# Fitting an antibody to a DUF4224 protein

A phenylalanine, the only one in the chain, sits on a helix of our target, a DUF4224 domain-containing protein from Xanthomonadales. The site around it mixes hydrophobic side chains with an acidic loop.

Target: MSIALTREEIADLTRCKLKAGQCAFLRKNGIRHYVDAHGWPVVTRAAVEGDHDQAQAPMRWKSNKAA

Starting antibody Fv: VH: EVQLLESGGGLVQPGGSLRLSCAASGIDNYYLYYLYWVRQAPGKGLEWIGSIGSWLPDTTYYADSAKGRFTISRDNSKNTLYLQMNSLRAEDTAVYYCARSRGVFSTFIGLWGQGTLVTVSS VL: DIQMTQSPSSLSASVGDRVTITCQASESVSSNRLAWYQQKPGKAPKLLIYRASSLESGVPSRFSGSGSGTDFTLTISSLQPEDFATYYCQQSSSSGNLTYTFGGGTKVEIK

Modelled complex:
């Protein structure tokens, strides 16, 4: 998982175990992320490595549910 | 109110040691911010001394002028940044600023303290 | 290490003047890692511009930044009394490292 953080890493980063708390944390702190079909955040390593000051506001990527 | 406040400056003899502290208040999620020490000798420009990472990167960085003599540490439970200065020299005389990154995971220095004066003189 | 050379080291100007300050890097610097700071006597520096051209919140629109590669410029379109200060350019390292170099500063004085 070189491009995206693992679920364990996101839980450690946000100090939240559940998707709603994780997403709220990421929005509050301006950390760029996407939201998957099940509501879990997806965070790239680039978003947390300090090279991406350009991602000052959170981006939300609306996923299409499989159906 | 978000605020950084340096302390521990003063007069010290060459060869001596001094420990600076920087207390942060009003900062949520302090552990996610990069922190810095920058100094300014009287009448001179700004000189970056060192940086300490956060969650990523989680390490410290030093200017050549500081390597081997200065140590940066942070205590996230106390929202405090430290600079341990050893083997001090006259040219270390400066106002020492602590600083925080502009935002979470930002590499730009955004918030600055008021500074504390260190004078190294016999 | 990258050296940052500012020009001029000082200048005198009148209120209303257009002021241009340049910063030259010893090697190419990403615009995404270039910043400008303002410092008034006895005060801590204040971030004006990040990513070479983006204004920090609360900074008046008369300040602008431009440039790329080795050459960067801070412009004050119409100098105001509160703009008399020393200005520093600053580059940060690439690739997540937290290393920094400031320029030597440009002092803007009242004519």
């Amino acid at each position: 998982m070189s491009i995206a953080l693992t679920r364990e890493e996101i839980a450690d980063l946000t100090r939240c175990k559940l998707k709603a708390g994780q997403c709220a944390f990421l929005r509050k702190n301006g950390i760029r992320h996407y939201v998957d079909a099940h509501g879990w955040p997806v965070v790239t390593r680039a978003a947390v490595e300090g090279d991406h000051d350009q991602a000052q506001a959170p981006m939300r990527w609306k996923s299409n549910k499989a159906a | 109110e978000v605020q950084l406040l340096e302390s521990g400056g003063g007069l010290v003899q060459p060869g001596g040691s001094l420990r600076l502290s920087c207390a942060a208040s009003g900062i949520d999620n302090y552990y996610l911010y990069y922190l810095y020490w920058v100094r300014q000798a009287p009448g001179k420009g700004l000189e970056w001394i060192g940086s300490i990472g956060s969650w990523l990167p989680d390490t410290t960085y030093y200017a050549d002028s500081a390597k081997g003599r200065f140590t940066i540490s942070r205590d996230n439970s106390k929202n405090t940044l430290y600079l341990q200065m050893n083997s001090l020299r006259a040219e270390d005389t400066a106002v020492y600023y602590c600083a925080r990154s502009r935002g979470v995971f930002s590499t730009f220095i955004g918030l600055w303290g008021q500074g504390t004066l260190v004078t190294v003189s016999s | 290490d990258i050296q940052m050379t500012q020009s001029p080291s000082s200048l005198s100007a009148s209120v209303g003047d257009r002021v241009t300050i340049t910063c030259q890097a010893s090697e190419s610097v990403s615009s995404n890692r270039l910043a400008w700071y303002q410092q008034k006597p006895g005060k801590a520096p204040k971030l004006l511009i990040y990513r070479a051209s983006s204004l920090e919140s609360g900074v008046p629109s008369r300040f602008s930044g431009s440039g790329s590669g080795t050459d960067f410029t801070l412009t004050i379109s119409s100098l105001q009394p509160e703009d008399f200060a020393t200005y520093y350019c600053q580059q940060s390292s690439s690739s997540g490292n937290l290393t920094y170099t400031f320029g030597g500063g440009t002092k803007v004085e009242i004519k």

All structures and binding outcomes here are predictions, not measurements. Antibody residues carry H: (heavy) or L: (light) and are numbered sequentially along each chain; unprefixed residues are the target's. Each trial mutates the parent, the best design so far.

## Trial 1

H:tyrosine 31 goes to histidine, L:arginine 33 to tyrosine and L:serine 95 to threonine. H:Tyr31 hydrogen-bonds to Leu13's backbone and rests against Arg15. L:Arg33 forms a salt bridge with Asp51, which L:Ser95 grazes.

Computed against the parent, the set is negative for binding. No reliable pose emerges, though losing the charge pair is a plausible cost.

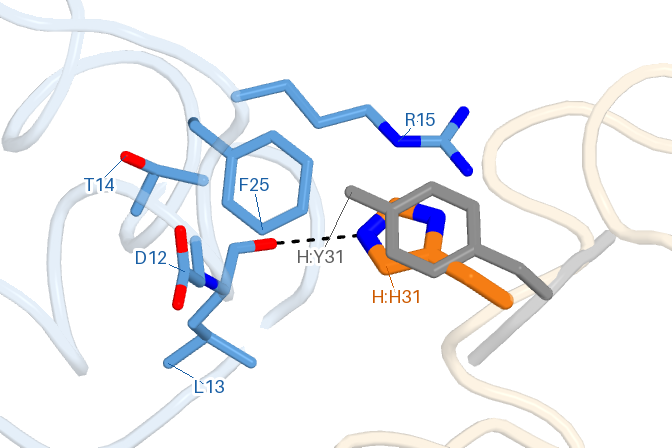
H:tyrosine 31 to histidine near Leu13 and Arg15, with the old side chain gray, the new one orange and target residues blue. Each close-up shows one of several predicted models, with close polar atoms joined by dashes; the discussion ignores those that don't recur across predictions.

## Trial 2

H:tyrosine 34 becomes isoleucine, H:leucine 56 methionine and H:phenylalanine 108 aspartate. The originals lie against Gly50, brush Val48 and lean on Asp53, respectively.

With these in place, the binder is predicted to underperform the parent. Its placement is uncertain, but an aspartate near Asp53 could be repelled.

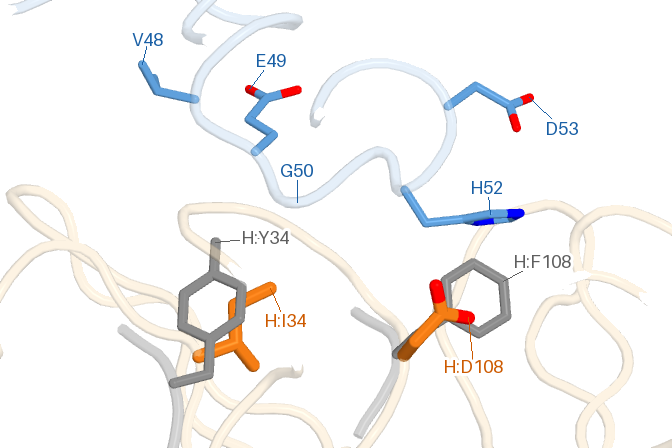
H:tyrosine 34 to isoleucine and H:phenylalanine 108 to aspartate, with Gly50 and Asp53.

## Trial 3

H:tryptophan 55 changes to lysine and L:asparagine 32 to tyrosine. The tryptophan covers Leu5, Glu9, Leu13 and Val48 and hydrogen-bonds to Asp12; the asparagine skims Gln54.

Predicted affinity turns out lower. H:Lys55 only brushes Asp12 and Leu13, and L:Tyr32 finds no lasting partner, although H:Leu56 now meets Glu9. A favorable charge probably cannot replace the broad indole ring.

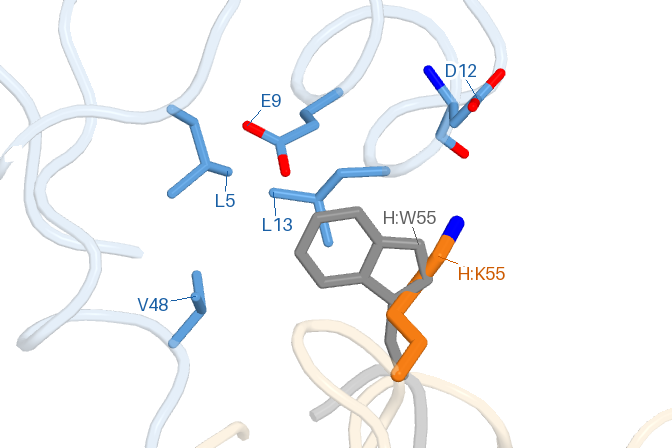
H:tryptophan 55 to lysine among Leu5, Glu9, Asp12, Leu13 and Val48.

## Trial 4

H:tyrosine 31, beside Leu13 and Arg15, becomes arginine. H:leucine 56 goes to isoleucine and L:serine 95 to valine, at the edges of Val48 and Asp51.

The computed result is about flat for binding, so the parent stays. H:Arg31 keeps the tyrosine's contacts but brings positive charge close to Arg15. H:Ile56 settles onto Val48, L:Val95 onto Asp51, H:Leu32 onto Leu13 and L:Asn32 onto Gln54. Extra packing may offset the repulsion.

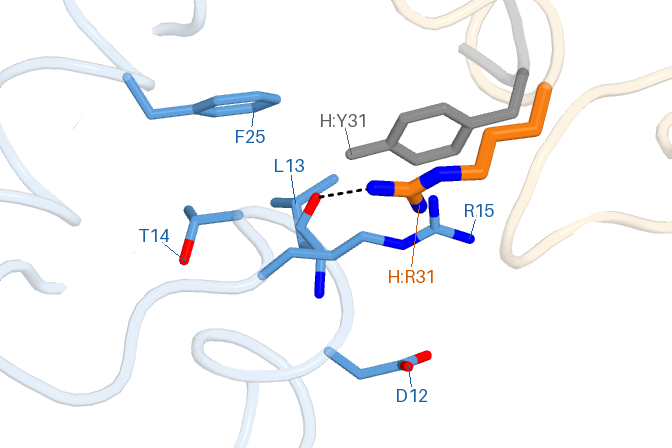
H:tyrosine 31 to arginine beside Leu13 and Arg15.

## Trial 5

H:tyrosine 31 goes to threonine, and H:leucine 32, which rests on Phe25, to proline.

The binder is expected to fall far short of the parent, and its pose is unresolved. Threonine may be too short to reach Leu13, and proline could distort the loop.

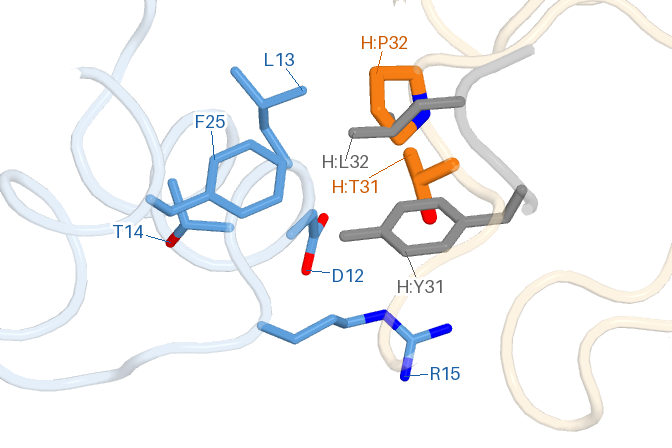
H:tyrosine 31 to threonine and H:leucine 32 to proline, with Leu13, Arg15 and Phe25.

## Trial 6

H:leucine 32, against Phe25, becomes phenylalanine, and H:phenylalanine 108, against Asp53, becomes tyrosine.

Predicted affinity comes out much lower. There is no trustworthy pose to inspect, but both side chains grow, so crowding is possible.

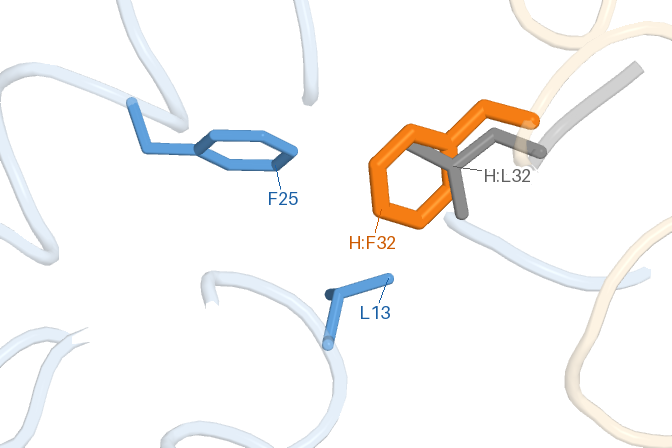
H:leucine 32 to phenylalanine near Leu13 and Phe25.

## Trial 7

H:tryptophan 55, spanning Leu13 and its neighbors, changes to aspartate. H:threonine 107, which touches Gly50 and hydrogen-bonds to Asp53, changes to asparagine.

In the computation, the pair is strongly negative for binding and has no dependable pose. As in trial 3, the indole's coverage is gone, and aspartate would also face the acidic Glu9 and Asp12.

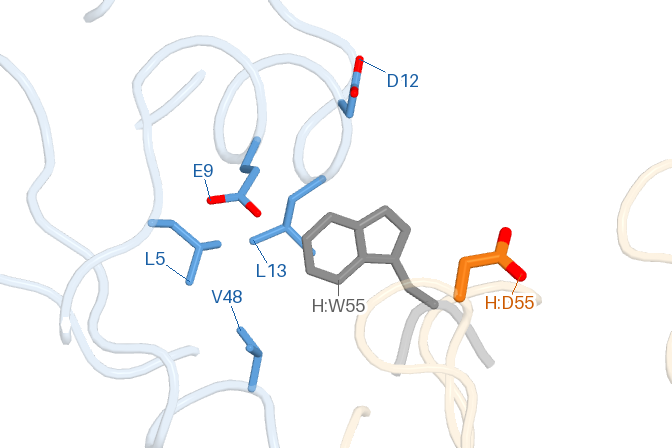
H:tryptophan 55 to aspartate near Glu9, Asp12 and Leu13.

## Trial 8

H:tyrosine 31 becomes tryptophan, H:phenylalanine 105 lysine and L:glycine 96 threonine. The tyrosine meets Leu13 and Arg15, the phenylalanine nestles among Leu13, Ile31 and Val48, and the glycine grazes Glu49.

The modelled binder trails the parent and cannot be placed with confidence. Putting a charge in that hydrophobic patch is a likely cost.

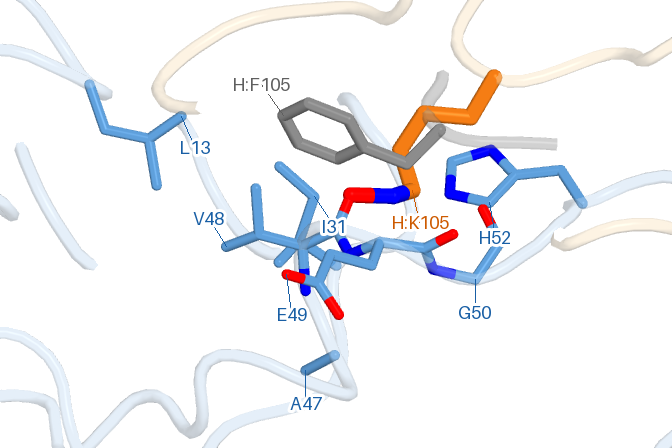
H:phenylalanine 105 to lysine among Leu13, Ile31 and Val48.

## Trial 9

H:tyrosine 34, over Gly50, goes to tryptophan. H:arginine 102, with no stable target contact, goes to glycine.

Predicted affinity is essentially unchanged, and the parent stays. The pose shifts, H:Trp34 still covers Gly50, H:Gly102 makes no lasting contact, and H:Trp55 adds packing against Asp12. Glycine's lack of a side chain may leave room for either ring.

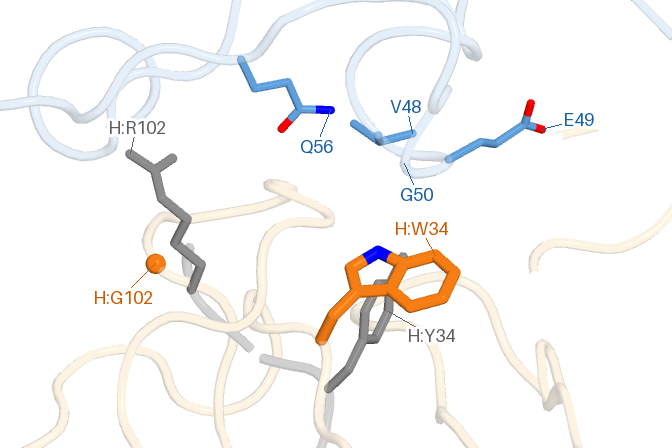
H:tyrosine 34 to tryptophan and H:arginine 102 to glycine, with Val48, Glu49 and Gly50.

## Trial 10

H:tyrosine 34 becomes phenylalanine, H:phenylalanine 105 tyrosine and H:serine 106 arginine. The originals cover Gly50, occupy the hydrophobic patch and hydrogen-bond to Asp53, respectively.

Computed against the parent, this is sharply negative for binding, with no convincing pose. A hydroxyl may suit the patch poorly, though the other mutations could matter as much.

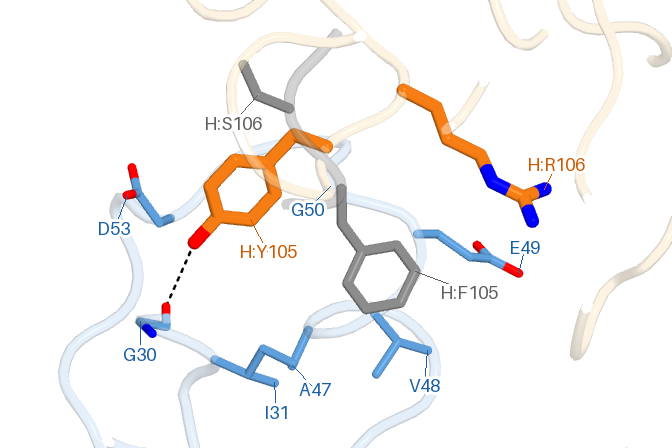
H:phenylalanine 105 to tyrosine and H:serine 106 to arginine, with Ile31, Val48 and Asp53.

## Trial 11

H:leucine 32, on Phe25, and H:leucine 56, at the edge of Val48, both change to tyrosine.

With both in place, the binder is predicted to do far worse. Its pose is uncertain, but as in trial 6, a ring beside Phe25 may be too bulky.

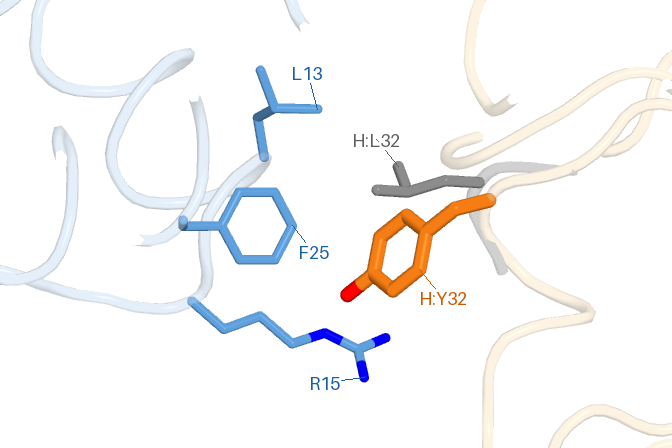
H:leucine 32 to tyrosine, overlaid on the parent's pose, near Leu13 and Phe25.

## Trial 12

H:leucine 32 goes to methionine, H:tyrosine 34 to isoleucine and L:asparagine 32 to arginine. The originals touch Phe25, Gly50 and, lightly, Gln54.

Expected affinity turns out far lower, and no clear pose explains why. As in trial 2, isoleucine may be a poor substitute for a flat ring over Gly50.

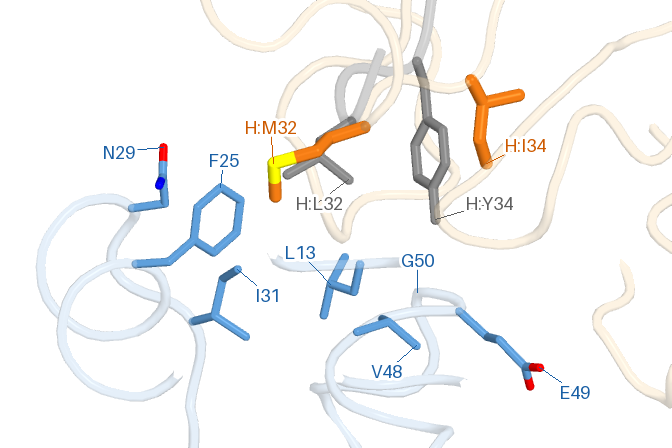
H:leucine 32 to methionine and H:tyrosine 34 to isoleucine, with Phe25 and Gly50.

## Trial 13

H:leucine 56, brushing Val48, becomes alanine. H:phenylalanine 108, leaning on Asp53, becomes leucine.

The computed outcome is positive for binding, and this becomes the parent. H:Ala56 has no persistent contact and H:Leu108 only skims Asp53, so the contacts do not explain the gain. Smaller side chains may let the antibody seat more easily.

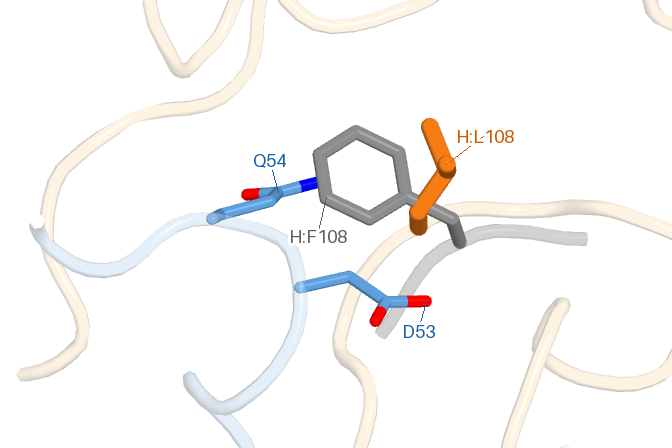
H:phenylalanine 108 to leucine beside Asp53 and Gln54.

## Trial 14

H:serine 54 changes to alanine, H:valine 104 to serine and L:serine 94 to tyrosine. H:Ser54 grazes Val48, H:Val104 rests on Ile31, and L:Ser94 has no regular partner.

With these in place, the binder is predicted to outbind the parent by a wide margin, and all three carry forward. H:Ser104 hydrogen-bonds to Asn29's backbone, while L:Tyr94 bonds to Glu49's backbone and lies against Asp51. H:Ala54 makes no steady contact, and H:Leu32 reaches Ile31. The new contacts seem to outweigh two lost hydrogen bonds, from H:Phe105's backbone to Gly50's and from L:Arg51 to Asp53's backbone, but no single mutation can take the credit.

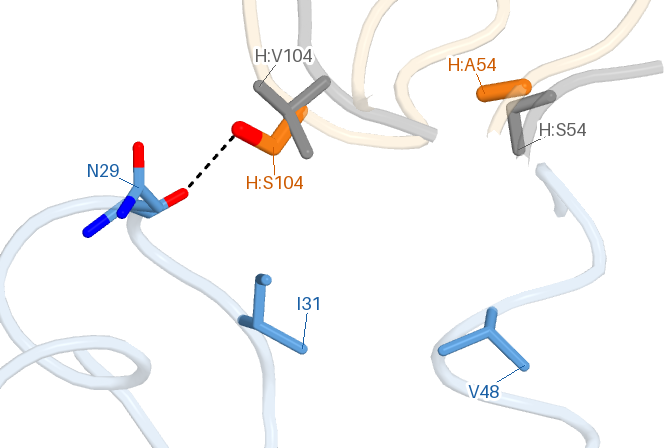
H:valine 104 to serine and H:serine 54 to alanine, with Asn29, Ile31 and Val48.

## Trial 15

H:tyrosine 31, still against Leu13 and Arg15, becomes arginine. H:serine 106, now only brushing His52 and Asp53, becomes threonine.

Predicted affinity is lower. H:Arg31 keeps the backbone bond but again sits close to Arg15, and H:Thr106 grazes only Asp53. The repulsion may count here because trial 4's extra packing is missing.

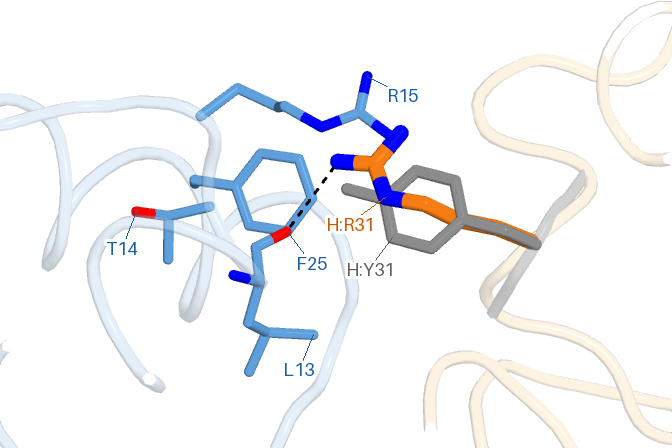
H:tyrosine 31 to arginine next to Leu13 and Arg15.

## Trial 16

H:tyrosine 34, which covers Gly50 and now hydrogen-bonds to Glu49's backbone, goes to histidine. H:serine 106, near His52 and Asp53, goes to glycine.

Computed against the parent, the pair is negative for binding. H:His34 only skims Glu49 and Gly50, H:Gly106 loses touch, and L:Tyr94's bond to Glu49 disappears too. The smaller ring probably cannot hold this loop as well.

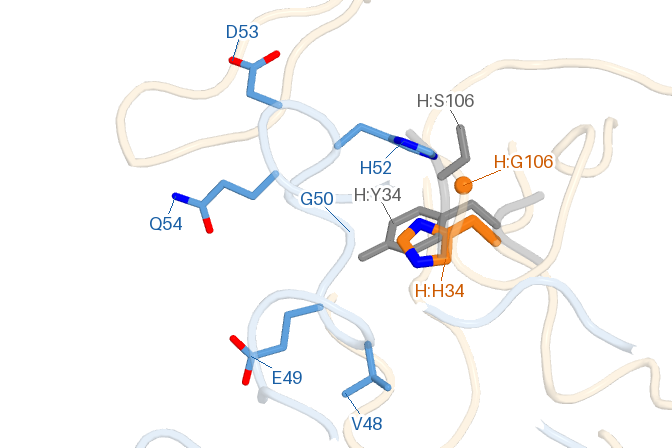
H:tyrosine 34 to histidine and H:serine 106 to glycine, along Glu49, Gly50, His52 and Asp53.

## What this target wants

The best design comes from trial 14 and carries H:Ala54, H:Ala56, H:Ser104, H:Leu108 and L:Tyr94. It is predicted to bind far better than the start, with moderate confidence in the interface.

Final design: VH: EVQLLESGGGLVQPGGSLRLSCAASGIDNYYLYYLYWVRQAPGKGLEWIGSIGAWAPDTTYYADSAKGRFTISRDNSKNTLYLQMNSLRAEDTAVYYCARSRGSFSTLIGLWGQGTLVTVSS VL: DIQMTQSPSSLSASVGDRVTITCQASESVSSNRLAWYQQKPGKAPKLLIYRASSLESGVPSRFSGSGSGTDFTLTISSLQPEDFATYYCQQSSYSGNLTYTFGGGTKVEIK

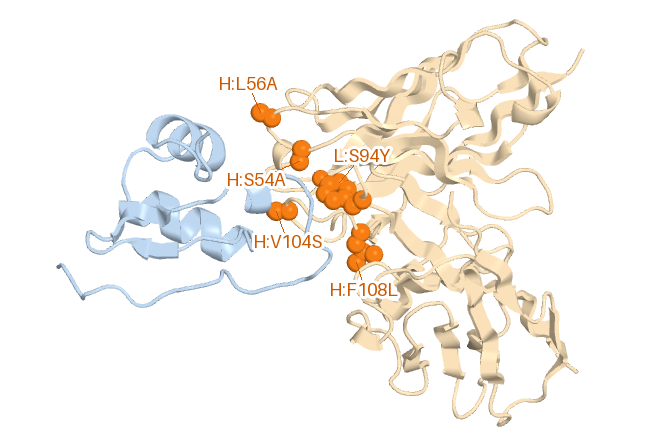
The final complex, with the target pale blue, the binder pale orange and mutated side chains as orange spheres.

The predictions favor large hydrophobic rings on the patch around Leu13 and Val48: H:Trp55, which also bonds to Asp12, and H:Phe105. Beside Phe25 they favor leucine at H:32, as every variant replacing it fares far worse.

Elsewhere they favor hydrogen bonds to the target's backbone: H:Tyr31 to Leu13, H:Ser104 to Asn29, and H:Tyr34 and L:Tyr94 to Glu49. H:34 seems to need a large ring over Gly50, while L:Arg33 complements the acidic loop, pairing with Asp53 in the final model.

Since every trial combines mutations, the cautions are inferences. The predictions lean against charged or polar replacements at H:55 and H:105, rings at H:32, acids facing the target's acids and positive charge beside Arg15. At H:56 and H:108, trimming side chains looks more promising than enlarging them.